The binder covers a largely helical surface, part hydrophobic and part charged, on a helix-turn-helix domain-containing protein from Bacteroidota. Nothing here is tested at the bench: the structures and all effects on binding come from a model.

The target sequence: MEGTFKDFEMYHSNPIISKFLQLIDEHFRTERSVSFYAEKLNISANYLNIVCKKNLNSSASSLIQDRILLEAKRLLKVSEMSVKDIVYDLGFYDHASFSKFFKAQTGMTPSQFK

The starting binder, an 86-residue minibinder: SGFFSSLLPSALSTLEELKEAVKELQELEEEGAEEEEIEKARKKVRRVRSKLGFALFVLKAFAKKGASKEDAKKLAQAKEEDINLP

Predicted structure:
């Protein structure tokens, strides 16, 4: 299955964007700071944000949060994991931190979403 | 945009791969297959689910206004149907 989603992405997008999205997918459970990713890309956090805004109309931090939220929603809807286990899997400090994040992003608590 | 229309078929292909992997796992569990064979199927489901997660993430990142109503429904429905795993 050559020429799949990954190959198409690299061909049709900015190389920084492609690498950034891939790094997010690899590290989102443990690394939330824009600076971590900018360092991995050998660019400044400010430049990374400029590139993200220009190419995706999104901040670098928003893209990181989007990936975390996507996984949170998946785990809440389809896994048998408790909310406590989801908190640990996604690297949140505690249930309160996760609930605050989730409500800020979706308007509802994890319990209401589930 | 042409970019979005090219990404969506790849994401849908990954979704179909996940459906097949989950079906295989469920069949093995119902038949009482050897634990080694079941675990191999579980690993495949986990791998494909991770691949789908990335595909959805990329699709959202490039589609500011989201997927079409029909496509969004297919992706949402697949999460419900395909991931009833122990």

At the start, the binder's second helix lays F54, F57, V58, A61 and F62 around the target's L21, while its first helix brings F3 to the target's H12. Each trial makes one change to the working design, the best so far, and is compared with it.

## Position 37

What does reversing a charge with E37K do? Predicted binding stays about level. Neither residue, on the binder's second helix, keeps hold of the target. The binder settles differently and its R49 leaves the target's R74, to no net effect. E37 stays.

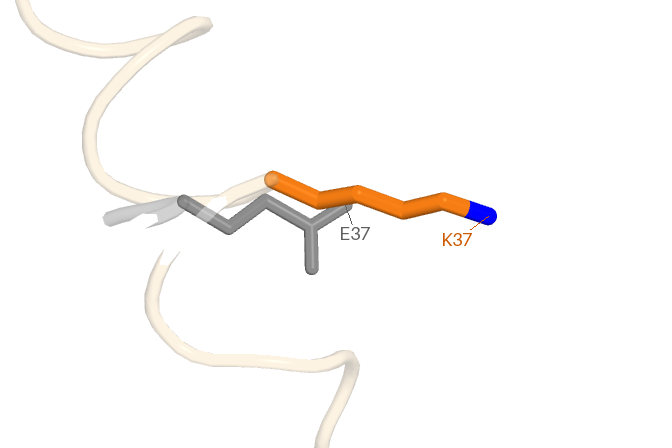
E37K, with no target residue near enough to draw; close-ups show the old side chain in gray, the new in orange and target residues in blue. Each close-up shows one of several predicted models, with close polar atoms joined by dashes; the discussion ignores those that don't recur across predictions.

## Position 49

How does R49K, which keeps the charge, fare? It gives a poorer predicted binder. R49, on the second helix, lies against the target's R74 despite their like charges. Arginines can stack their flat ends as lysine cannot, which may matter, but the variant's placement is too uncertain to tell. R49 stays.

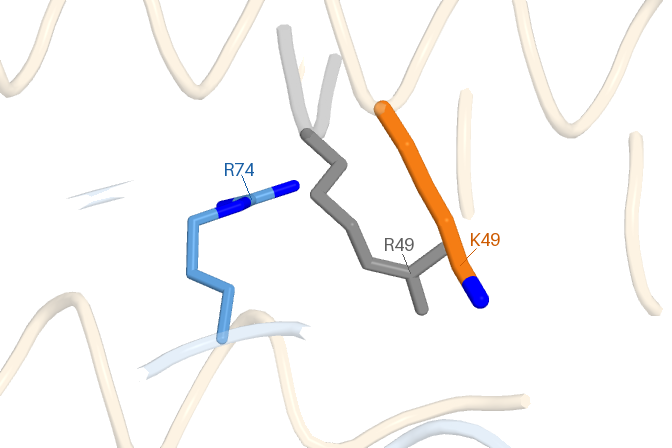
R49K beside the target's R74.

## Position 11

What comes of A11M on the first helix? The design is neither a better nor a poorer predicted binder. Methionine reaches the target's F5, which alanine does not, but the binder's F54 and V58 lose the target's L21. Gain and loss may cancel, and alanine remains.

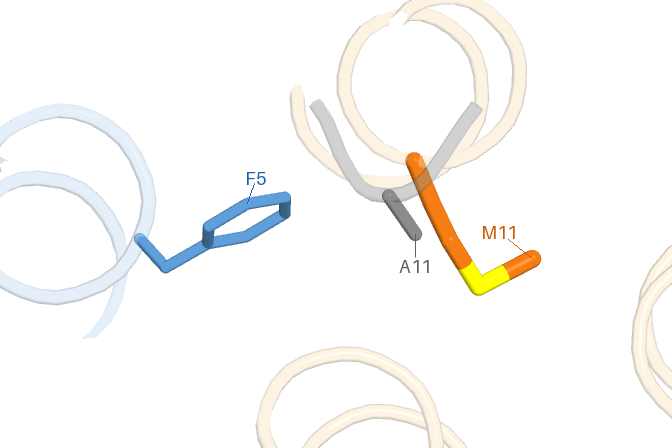
A11M with the target's F5.

## Position 11, branched

And A11I? Again the prediction hardly moves. The shorter, branched isoleucine only brushes the target's F5, and the binder's V58 parts from the target's L21. The change is set aside.

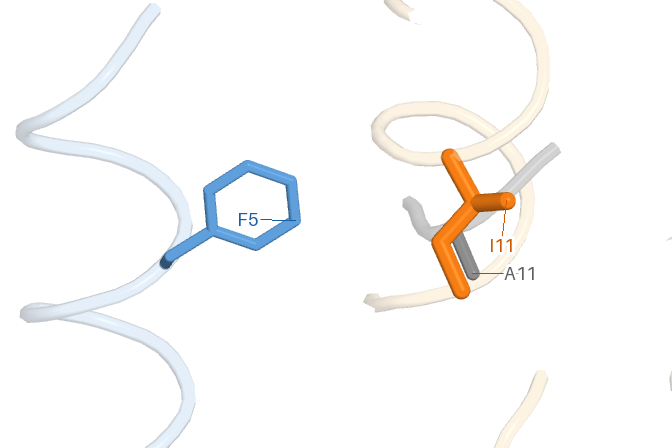
A11I with the target's F5.

## Position 13

What happens when S13K adds a charge to the first helix? The result is a comparable predicted binder. Neither serine nor lysine engages the target consistently, and the binder's V58 merely trades the target's L21 for F8. Serine is retained.

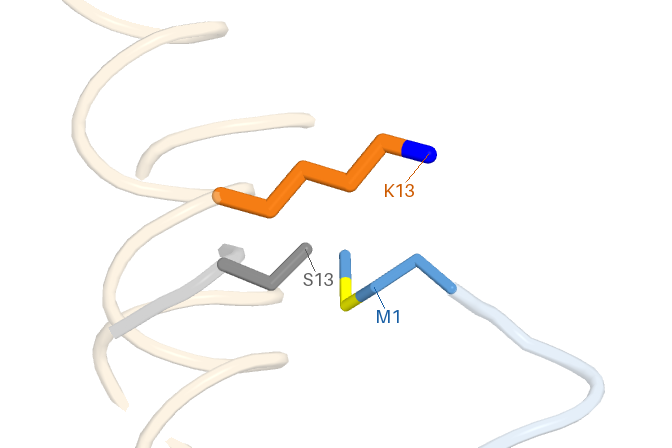
S13K and the target's M1.

## Position 60

Does swapping one positive residue for another, K60R, matter? It makes a much better predicted binder. The lysine, on the second helix, has no lasting partner, whereas arginine rests against the target's D66 and forms a salt bridge with it. Its broad guanidinium group is well suited to pairing with a carboxylate.

The binder also repositions. Its K64 gains hydrogen bonds to the target's N57 and S62, its I83 meets the target's R74, and its R49 eases away from that arginine's charge. The benefit probably reflects this whole rearrangement. K60R joins the working design.

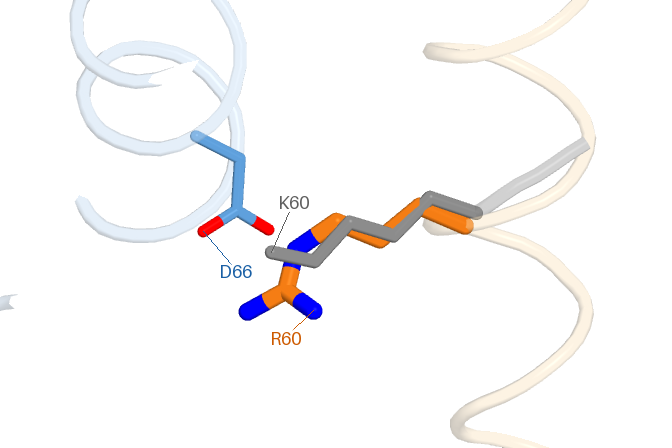
K60R with the target's D66.

## Position 53

What follows from G53S? The design becomes a far poorer predicted binder. Glycine, on the second helix, skims the target's L70 and R74; serine skims R67 and L70. The binder's R49 loses a backbone hydrogen bond with the target's R74, and their charges draw closer. The helices may pass too closely here for even a small side chain. Glycine stays.

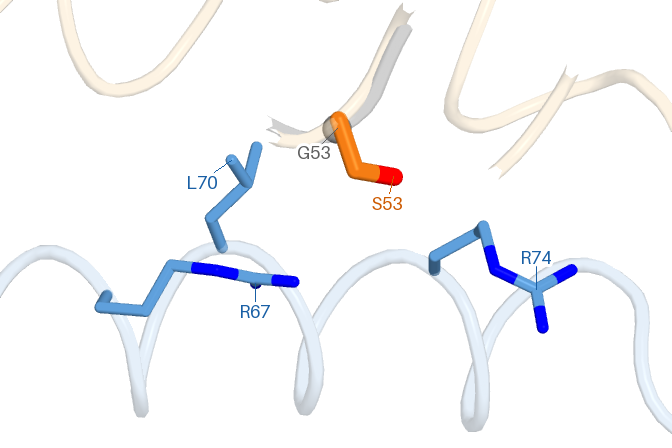
G53S among the target's R67, L70 and R74.

## Position 51

What does K51R do on the same helix? This variant is a much poorer predicted binder. Lysine grazes the target's M1, while arginine leans on M1 and E2. Meanwhile the binder's V58 loses the target's L21, R60 fits less closely against the target's D66, and K64 loses its backbone hydrogen bond with the target's N57. Those distant losses may outweigh the local gain, and the change is dropped.

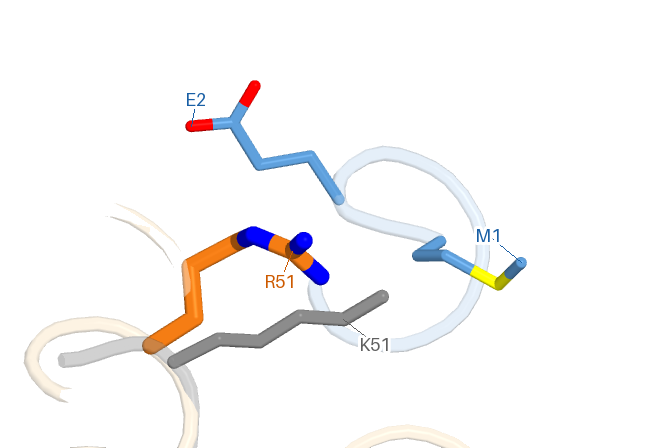
K51R with the target's M1 and E2.

## Position 3

What happens when F3V removes a ring from the first helix? Predicted binding is essentially unchanged. Valine touches the target's F8 and H12 just as phenylalanine does, so an aromatic ring seems unnecessary. With nothing gained, F3 remains.

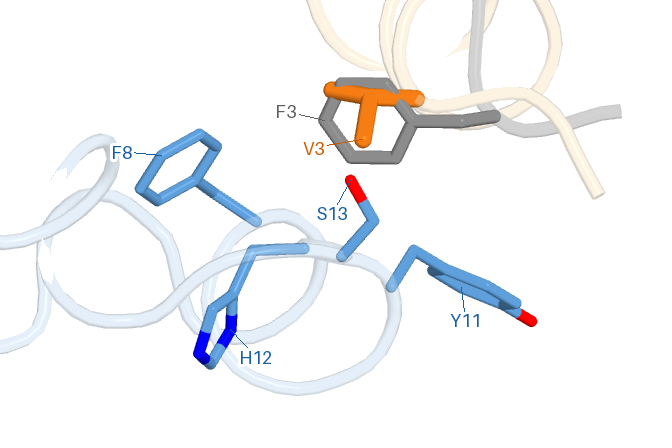
F3V by the target's F8, Y11, H12 and S13.

## Position 3, leucine

And F3L? It is an equivalent predicted binder too. Leucine keeps the target's H12 and exchanges F8 for the target's S13, while the binder's L7 takes over F8. This spot appears to accept several hydrophobic shapes. The working design is unaltered.

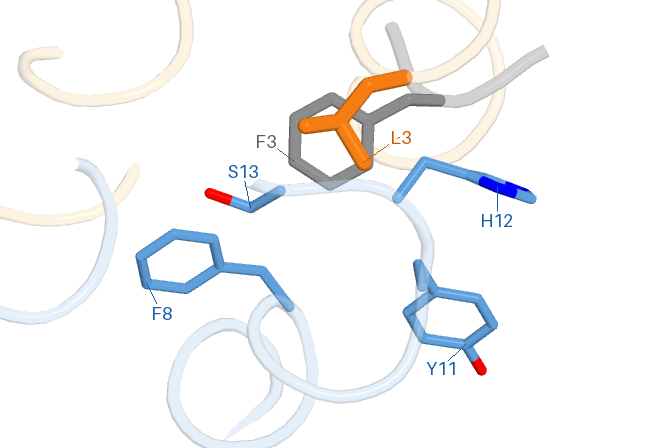
F3L by the target's F8, Y11, H12 and S13.

## Position 54

How does the second helix take F54E? A far poorer predicted binder results. The phenylalanine covers the target's L21, Q22 and D25. Glutamate gives up L21 and Q22 and lies by the target's K6 and D25, putting negative charge next to negative charge at D25. Lost hydrophobic cover and repulsion are likely causes, and the binder's K64 also loses its bond to the target's N57. F54 stays.

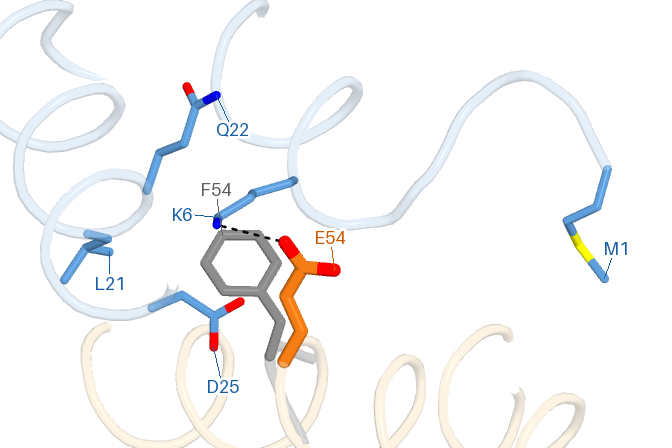
F54E with the target's K6, L21, Q22 and D25.

## Position 65

What about K65W, late in the second helix? It yields a much poorer predicted binder. The lysine lies along the target's L56 and donates a hydrogen bond to the backbone of the target's K54. A rigid tryptophan would struggle to do both, though the model cannot place this variant reliably, so its contacts are unknown. Lysine is kept.

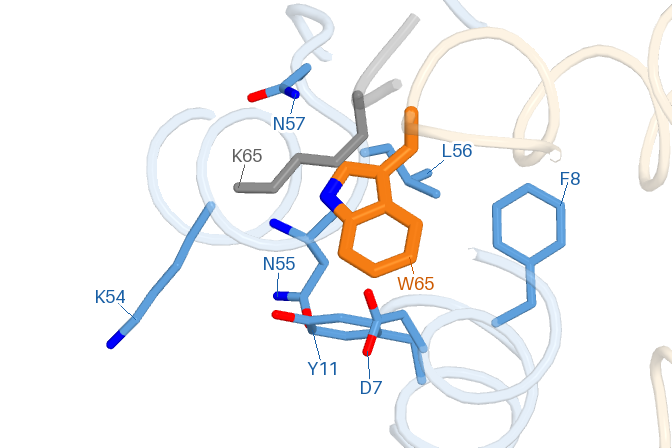
K65W near the target's K54, N55, L56 and N57.

## Position 50

Where does S50W lead? To a far poorer predicted binder. Serine, on the second helix, just reaches the target's M1, and tryptophan, for all its size, only grazes the target's D25. The binder moves and its R49 comes off the target's R74, suggesting that the ring displaces it without finding a pocket. Serine stays.

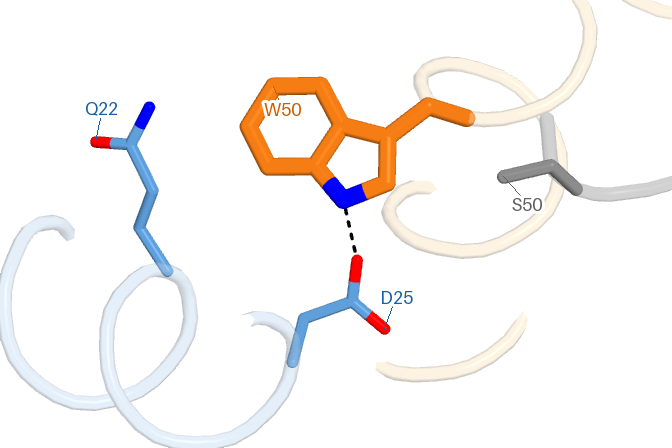
S50W with the target's Q22 and D25.

## Position 11, with R60 present

What does A11I do now that the working design carries R60? It gives a much poorer predicted binder. Alanine now lightly touches the target's F5, and isoleucine loses that touch. As with K51R, the binder's V58, R60 and K64 give up contacts with the target's L21, D66 and N57, respectively. A change that was neutral earlier may be incompatible with the binder's new seating. A11 remains.

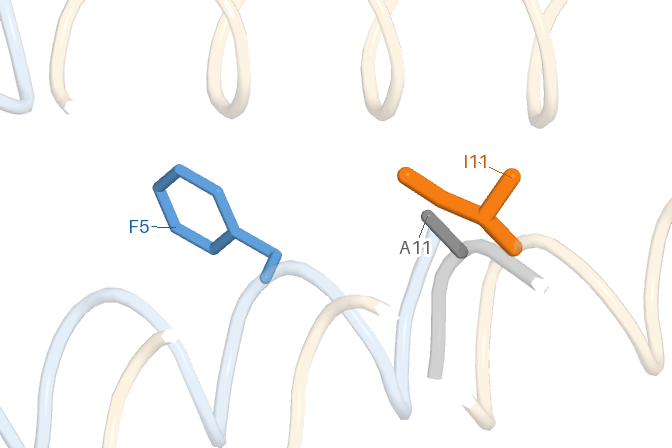
A11I and the target's F5.

## Position 57

What does a larger ring, F57W, bring to the second helix? The outcome is a far poorer predicted binder. Phenylalanine sits against the target's L21, I24 and R67. Tryptophan keeps these, adds the target's D66 and hydrogen-bonds to the backbone of its L63.

But the binder's R60 loses its close fit with D66, A61 slides from the target's L21 to L56, and K64 loses the target's S62. The ring seems to make its contacts at its neighbours' expense. F57 stays.

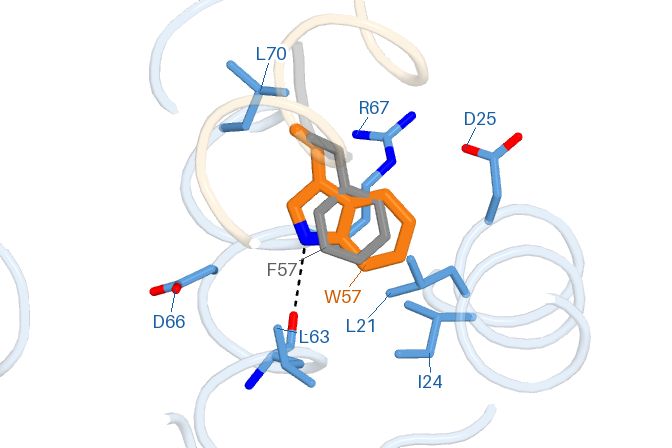
F57W among the target's L21, I24, L63, D66 and R67.

## Position 64

How does K64Y compare? It is a much poorer predicted binder. This second-helix lysine makes a backbone hydrogen bond with the target's N57, a hydrogen bond with its S62 and a salt bridge with its D66. Tyrosine simply rests on N57, and the binder's V58 loses the target's L21. This polar site apparently calls for a flexible, positive side chain, and lysine is retained.

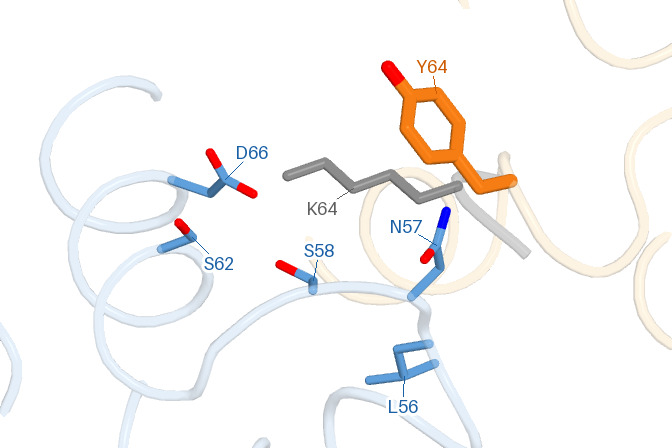
K64Y with the target's N57, S62 and D66.

## Position 82

What happens with D82Y on the third helix? The design is a better predicted binder. Aspartate forms a salt bridge with the target's R74; tyrosine instead lies against both L70 and R74. An exposed salt bridge is often worth little, while a ring can cover a leucine and the flank of an arginine together.

That may outweigh the costs: the binder's R49 loses its backbone hydrogen bond with R74 and nears its charge, and K64 lets go of the target's S62. D82Y is carried forward.

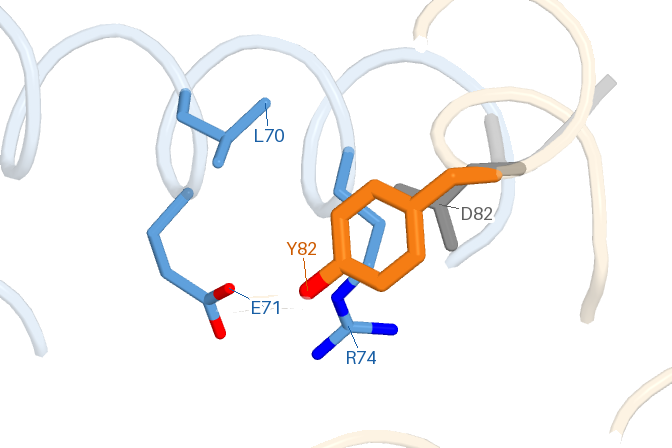
D82Y with the target's L70, E71 and R74.

## Position 51, with Y82 present

What does K51R do alongside Y82? This time it is neither a better nor a poorer predicted binder. Lysine brushes the target's M1, E2 and G3, while arginine finds no regular partner. The contacts do not settle why the earlier penalty disappears, but arginine helps in neither setting. K51 stays.

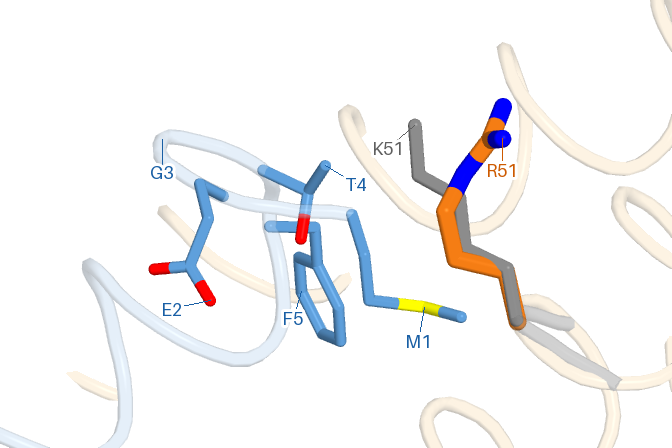
K51R near the target's M1, E2, G3, T4 and F5.

## What the target wants

The best design carries K60R and D82Y. It is a far better predicted binder than the start, and its interface is modelled with confidence.

Its sequence: SGFFSSLLPSALSTLEELKEAVKELQELEEEGAEEEEIEKARKKVRRVRSKLGFALFVLRAFAKKGASKEDAKKLAQAKEEYINLP

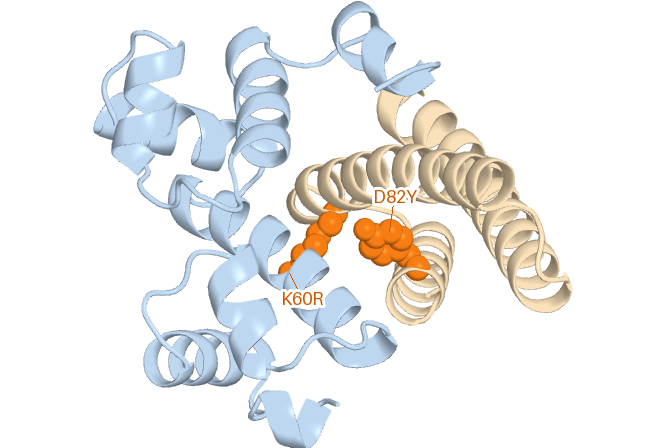
The whole final complex, with the target pale blue, the binder pale orange and side chains that differ from the start as orange spheres.

The predictions favor a hydrophobic face on the binder's second helix. F54, F57, V58 and A61 surround the target's L21, with the binder's F62 against the target's S13 and L56. Phenylalanine is preferred to glutamate at 54 and to tryptophan at 57.

Beside that face, they favor positive side chains: the binder's R60 and K64 for the target's D66, and K65 for the backbone of the target's K54. Around the target's L70 and R74, they favor arginine at binder position 49 and tyrosine at 82, with I83 alongside. Binder position 3 accepts phenylalanine, valine or leucine.

They argue against added bulk at binder positions 50 and 53, and at 11 once R60 is present; against negative charge near the target's D25; and against aromatic rings in place of the binder's K64 or K65. A new contact appears worthwhile only when the rest of the interface can accommodate it.